Student: The target is an HTH tetR-type domain-containing protein from Alphaproteobacteria.

Target sequence: MRPNKKDELVSKALEVFYRDGFHATGMDKLVVETGVSKTSMYKHFRTKDDLILAALELRDRNFREWFLNRVAEMADTPEGQLIAGFDALAEWFEEDNYRGCMFIKACSEFQEADHPIHQQAARHKQILLEHLTGLAKAAGAKDPDCLGSQMLLLKEGAIVSSVLINSGAPARDAKAAAQVLLDQALGHQAA

Starting minibinder: MSEKRKRLIEIAKRMIENGKAPKEDKDLMLDVLEEMGDKEIPERLADAMLTNDGAEVLRILLS

Predicted complex (target, then binder):
């Protein structure tokens, strides 16, 4: 089955927005990069913001599916999956097209809390937080909400730092910190 | 002033007031874009609609 014109537009727009930013990507650039005229874009989307929302929805689904599946391939226990998340980040940081987290960028460019794009980025992070908290509960952590939040903070810090210093090393540093927090949360003896 | 142009002016005023075009007016705008015939003007109008630029819509319609 051939992909429809709307899905192709969204996929191409996603790549441009991720590479160049949302506000900086004007309609003329979108025409050049996607090959879709402004009148054709208007047939699918009422505004540029609606196109951005569609691109973020596609990214959210693709990244979450990849990340969760990759983590499950790397470890078969909840505590193992909490740590494997940082190995999955290290793999992502090495991709040629890696440019950090699109949802962090969206929050930075759309700072009003009630803006739909800001809210979509916040929802993406909330879904991940819920997953990490679920793993913490399954692992038997003393305070699963705390451990889940700490794991999300380390993941986000690794992503931001990897972009800032142009290096994958923050994934290893975050993994090391995560192991200490996990051990404490499970009641393991510190060495 | 044509009836279609009058309707577009009303849409543009709502865009200025609300910051975005009303959803139900999209089909009217598409019909007018198809009927205008001039390739450059429809692209300008689509650009203004996509970017919520009601002032540019009015400039196009009043020119």
């Amino acid at each position: 089955m051939r992909p429809n014109k709307k899905d192709e537009l969204v996929s191409k727009a996603l790549e441009v927005f991720y590479r160049d930013g949302f506000h900086a990507t004007g309609m003329d650039k979108l025409v050049v990069e996607t090959g879709v005229s402004k009148t054709s874009m208007y047939k699918h989307f009422r505004t540029k913001d609606d196109l951005i929302l569609a691109a973020l929805e596609l990214r959210d689904r693709n990244f979450r599916e990849w990340f969760l599946n990759r983590v499950a391939e790397m470890a078969d226990t909840p505590e193992g999956q909490l740590i494997a998340g940082f190995d999955a980040l290290a793999e992502w940081f090495e991709e040629d097209n890696y440019r950090g987290c699109m949802f962090i960028k969206a929050c930075s460019e759309f700072q009003e809390a009630d803006h739909p794009i800001h809210q979509q980025a916040a929802r993406h992070k909330q879904i991940l937080l819920e997953h990490l908290t679920g793993l913490a509960k399954a692992a038997g952590a003393k305070d699963p909400d705390c451990l889940g939040s700490q794991m999300l903070l380390l993941k986000e810090g690794a992503i931001v730092s990897s972009v800032l210093i142009n290096s994958g090393a923050p994934a290893r540093d975050a993994k090391a910190a995560a192991q200490v927090l996990l051990d404490q949360a499970l009641g393991h003896q510190a060495a | 002033m044509s009836e279609k142009r009058k309707r577009l002016i009303e849409i543009a005023k709502r865009m200025i007031e609300n910051g975005k075009a009303p959803k139900e007016d999209k089909d009217l705008m598409l019909d007018v874009l198809e009927e205008m015939g001039d390739k450059e003007i429809p692209e300008r109008l689509a650009d203004a609609m996509l970017t919520n630029d009601g002032a540019e819509v009015l400039r196009i319609l009043l020119s």

Tutor: All the structures and binding changes here are predicted by computer, not measured.

Student: What does p.Met49Ile do to the binder?

Tutor: The variant ranks lower. Met49, in the binder's third helix, rests against target Tyr42, and with isoleucine the complex cannot be modelled reliably. Branching next to the backbone may suit this spot less than methionine's flexible chain.

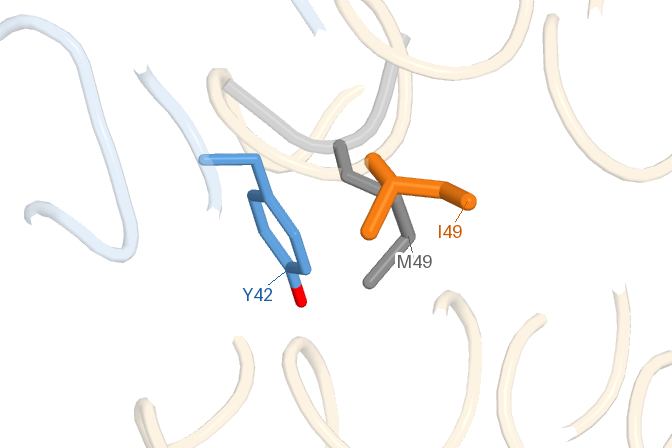
p.Met49Ile overlaid on the earlier pose near target Tyr42, with the old side chain gray, the new one orange and target residues blue. In every panel, a dashed line is a polar contact in that particular model; the text goes by what most predictions agree on, which may be fewer bonds.

Student: And p.Ala46Met, on the same helix?

Tutor: It is expected to hurt. Ala46 lies against target Lys38 and Thr39. The variant has no dependable placement, perhaps because a longer side chain lacks room.

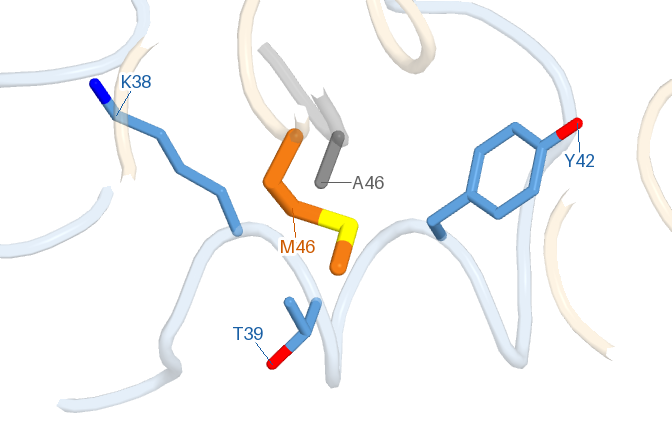
p.Ala46Met overlaid on the earlier pose, with target Lys38, Thr39 and Tyr42.

Student: How does p.Leu30Trp fare?

Tutor: Predicted affinity falls. Leu30, in the second helix, touches target Tyr42 and Lys43. Tryptophan leaves the binding arrangement uncertain, and its large rings may crowd those residues.

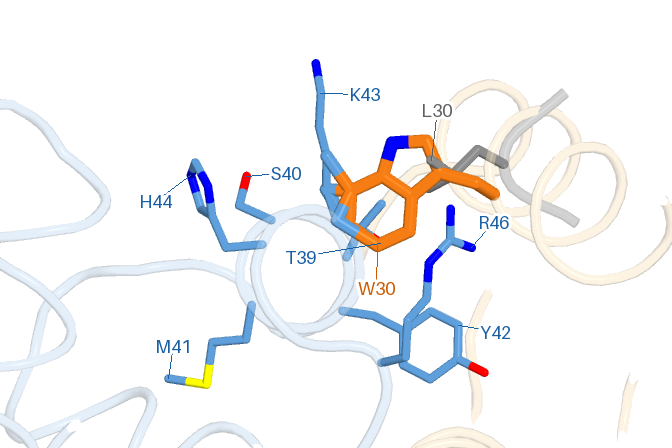
p.Leu30Trp with target residues including Tyr42, Lys43 and Arg46.

Student: What about p.Leu50Ala?

Tutor: It is predicted to bind worse. From the third helix, Leu50 nestles among target Met27, Lys38, Tyr42 and Thr47, and forms a backbone hydrogen bond with Lys48. No trustworthy pose emerges with alanine, which probably leaves that space underfilled.

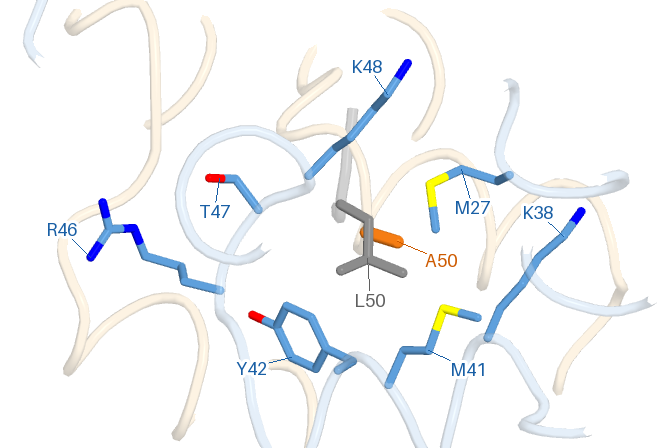
p.Leu50Ala overlaid on the earlier pose, with target residues including Met27, Lys38, Tyr42 and Thr47.

Student: What happens with p.Lys26Glu?

Tutor: Predicted affinity rises sharply, making this the running best. Lys26, in the second helix, lay against target Tyr42 and Lys43 and hydrogen-bonded to their backbone. Glutamate only grazes Tyr42 and Arg46, while binder Glu43 gains contact with target Thr39. Charge is a plausible reason: an acid should be more welcome than lysine near the target's positive Lys43 and Arg46.

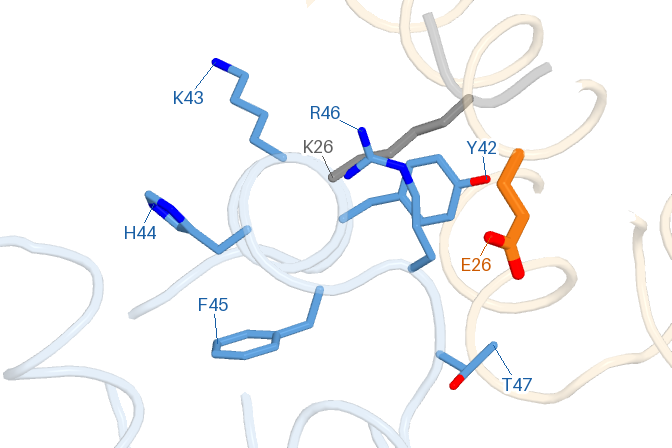
p.Lys26Glu with target residues including Tyr42, Lys43 and Arg46.

Student: With Glu26 in place, what does p.Leu50Trp do?

Tutor: It ranks far lower. Tryptophan reaches more of the target, including Leu30, Met41 and Leu51, and hydrogen-bonds to the backbone of Phe45. But leucine's contact with Lys38 and backbone bond to Lys48 disappear, and binder Glu43 loses its hold on target Ser37. The bulk seems to displace the surrounding interface.

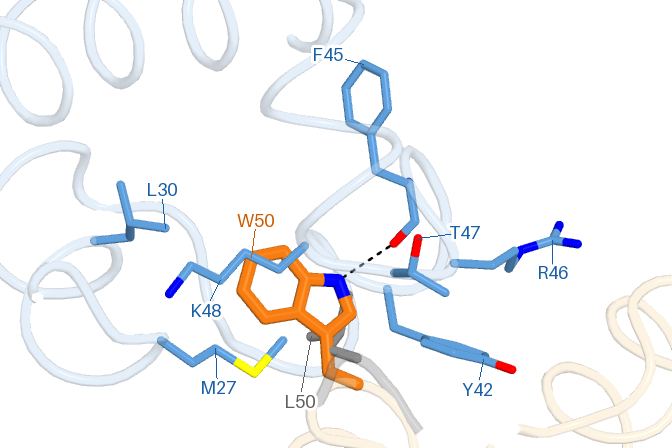
p.Leu50Trp with target residues including Met27, Tyr42, Phe45 and Lys48.

Student: And p.Asp47Glu?

Tutor: The variant is predicted to bind worse. Either acid at this third-helix position touches target Met27, forms a salt bridge with Lys38 and sits near the similarly charged Asp28. What changes is that binder Glu43 loses its hydrogen bond to target Ser37, which might account for the drop.

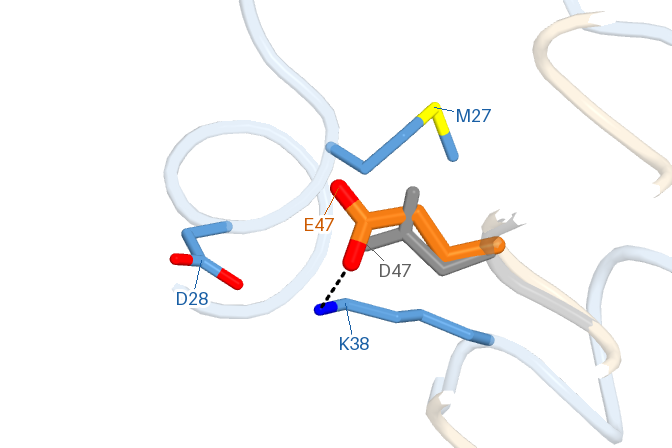
p.Asp47Glu with target Met27, Asp28 and Lys38.

Student: How about p.Met49Val?

Tutor: It is predicted to be highly damaging, and no reliable complex is found. Valine branches at the same point as isoleucine and is shorter still, so it may struggle to replace methionine against target Tyr42.

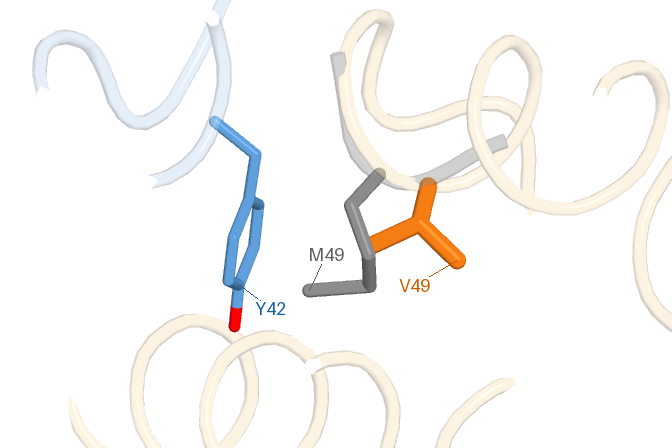
p.Met49Val beside target Tyr42.

Student: What comes of p.Pro42Ala?

Tutor: It ranks far higher and joins Glu26 in the running best. Both proline and alanine only brush target Thr39. Binder Leu33 gains contact with Thr39, while binder Glu43 loses its packing there and its hydrogen bond to Ser37. Those shifts hardly explain the gain; alanine may simply let the third helix settle better than rigid proline does.

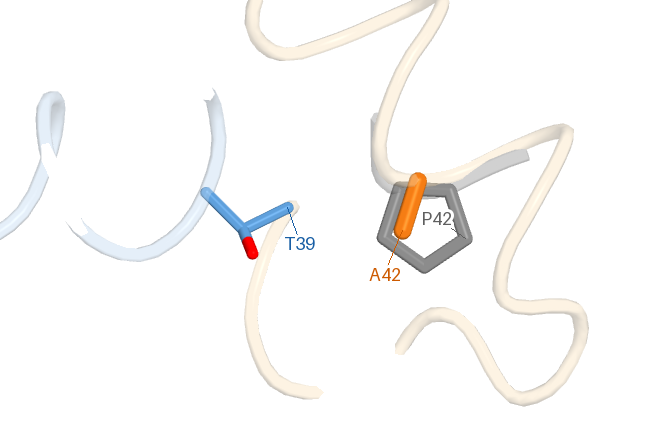
p.Pro42Ala beside target Thr39.

Student: What about p.Ala46Tyr?

Tutor: Predicted affinity falls steeply, and the binder's placement becomes uncertain. As with methionine, the likely trouble is too little room against target Lys38 and Thr39.

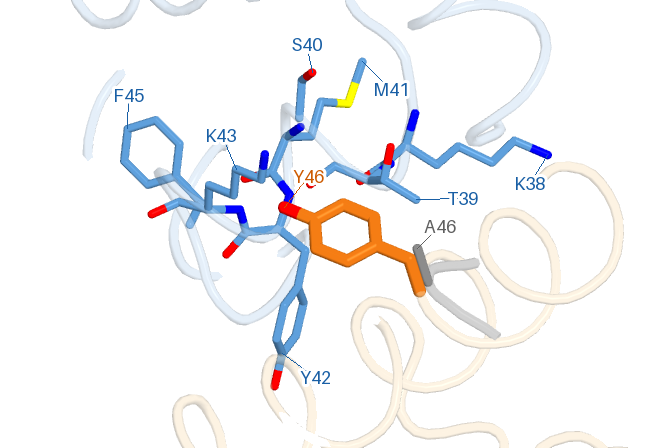
p.Ala46Tyr overlaid on the earlier pose, with target residues including Lys38, Thr39 and Tyr42.

Student: How does p.Asp47Glu fare now that Ala42 is present?

Tutor: It is predicted to be tolerated, ranking about the same, so Asp47 stays. The contacts, including the salt bridge to target Lys38, are unchanged. Binder Glu43 already lacks its bond to target Ser37 here, which may be why the swap no longer carries a cost.

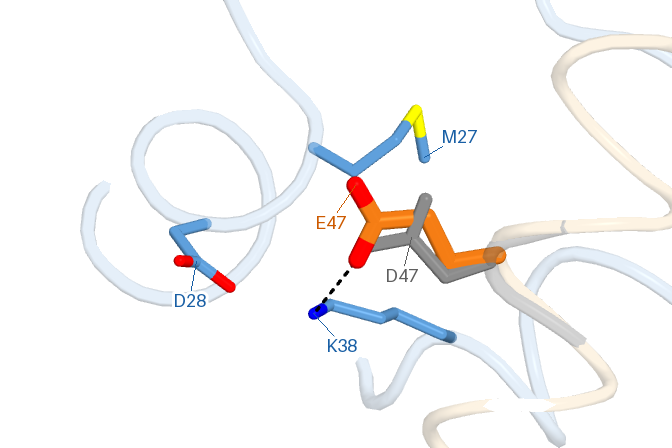
p.Asp47Glu with target Met27, Asp28 and Lys38.

Student: And p.Glu26Asp?

Tutor: It ranks lower. Glu26 now rests against target Arg46, and aspartate keeps that contact and even adds a salt bridge. The contacts don't explain the loss, though aspartate is generally less comfortable in a helix than glutamate.

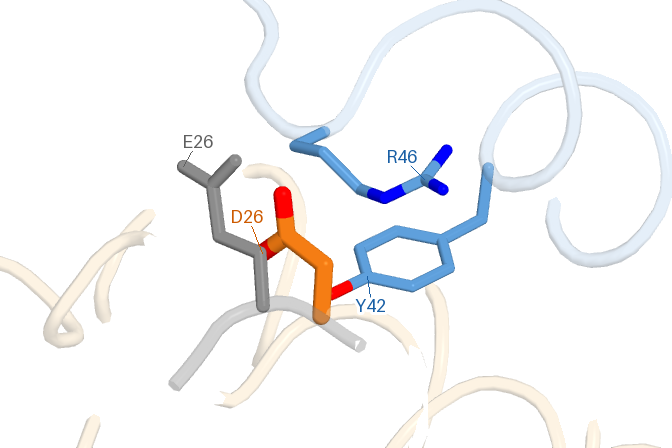
p.Glu26Asp with target Tyr42 and Arg46.

Student: What does p.Leu30Ala do?

Tutor: It is predicted to be advantageous and enters the running best. Alanine still touches target Tyr42. Binder Glu26 gains a backbone hydrogen bond with Tyr42, and binder Asp27 a salt bridge with target Arg46. Against that, binder Lys23 comes near the positive Arg46, and binder Leu33 leaves target Thr39. A small residue may let the second helix sit closer, which would also fit tryptophan's result.

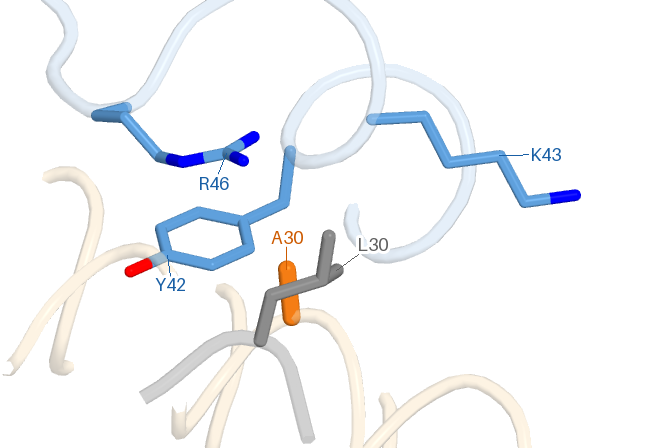
p.Leu30Ala with target Tyr42, Lys43 and Arg46.

Student: What happens with p.Ala42Asn?

Tutor: This swap is expected to hurt. Asparagine brings a backbone hydrogen bond with target Thr39, but binder Ala46 loses its contact with that residue. Like proline, asparagine favors helices less than alanine does, so local shape may matter more than the added bond.

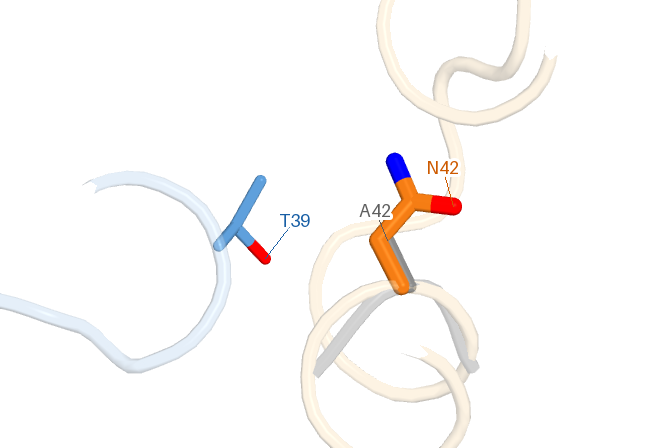
p.Ala42Asn beside target Thr39.

Student: And p.Met49Ile on the current running best?

Tutor: It is predicted to bind far worse. Isoleucine does reach target Tyr42, but binder Glu26 trades its backbone bond with Tyr42 for a salt bridge to target Arg46, and binder Lys23 moves away from Arg46. Those charge changes look favorable, so the likelier cause is again a branched side chain fitting poorly.

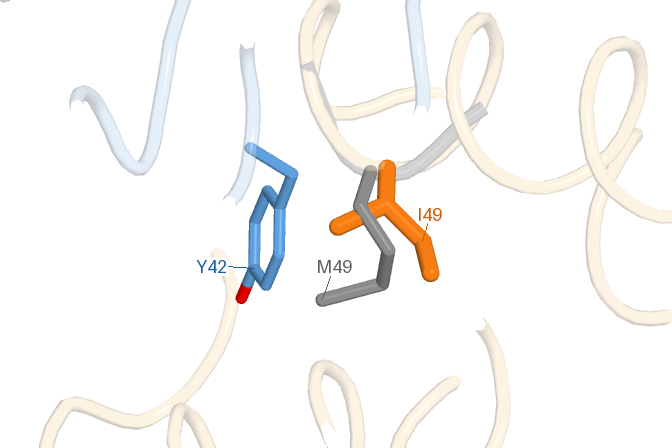
p.Met49Ile beside target Tyr42.

Student: How about p.Asp47Phe?

Tutor: It ranks far lower, with no credible pose. Phenylalanine cannot form the salt bridge to target Lys38 that both acids make, and its ring may also be too bulky.

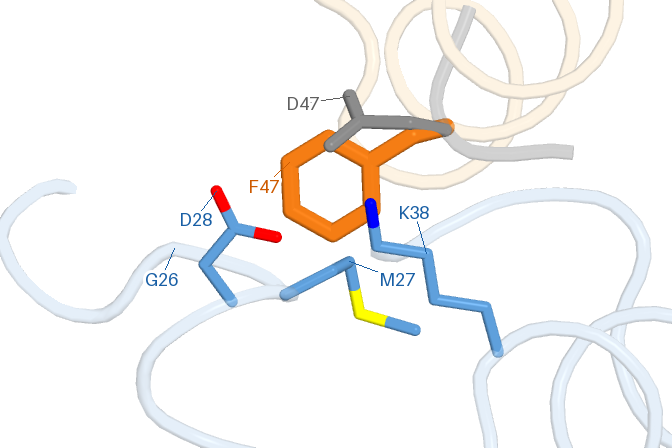
p.Asp47Phe with target Gly26, Met27, Asp28 and Lys38.

Student: Which design is best overall?

Tutor: The one carrying p.Lys26Glu, p.Leu30Ala and p.Pro42Ala. It ranks far above the start, and its interface is modelled with confidence.

Final sequence: MSEKRKRLIEIAKRMIENGKAPKEDEDLMADVLEEMGDKEIAERLADAMLTNDGAEVLRILLS

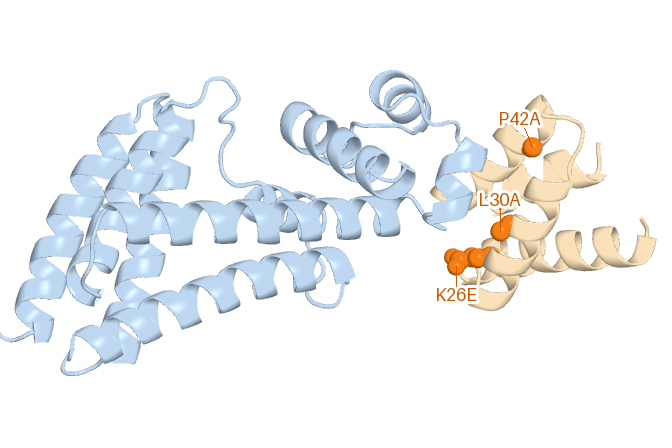
The final complex, with the target pale blue, the binder pale orange and the side chains that differ from the start as orange spheres.

Student: So what does this target want from a binder?

Tutor: The predictions favor hydrophobic packing around target Tyr42 and Met27, flanked by acids facing target Lys38 and Arg46. On the binder, that means flexible methionine at 49 and medium-sized leucine at 50. Position 47 needs an acid, with aspartate at least as good as glutamate, while 26 prefers glutamate. Alanine does best of the residues tried at 30, 42 and 46.

Untested binder positions also form part of the modelled interface: Met29 and Leu33 against target Tyr42, Thr51 against Met27, Asp27 paired with Arg46, and Glu43 bonded to Ser37 and Thr39.

The predictions disfavor bulk at binder positions 30 and 46, isoleucine or valine at 49, alanine or tryptophan at 50, phenylalanine at 47, lysine or aspartate at 26, and proline or asparagine at 42. An extra contact or salt bridge alone does not guarantee better predicted binding.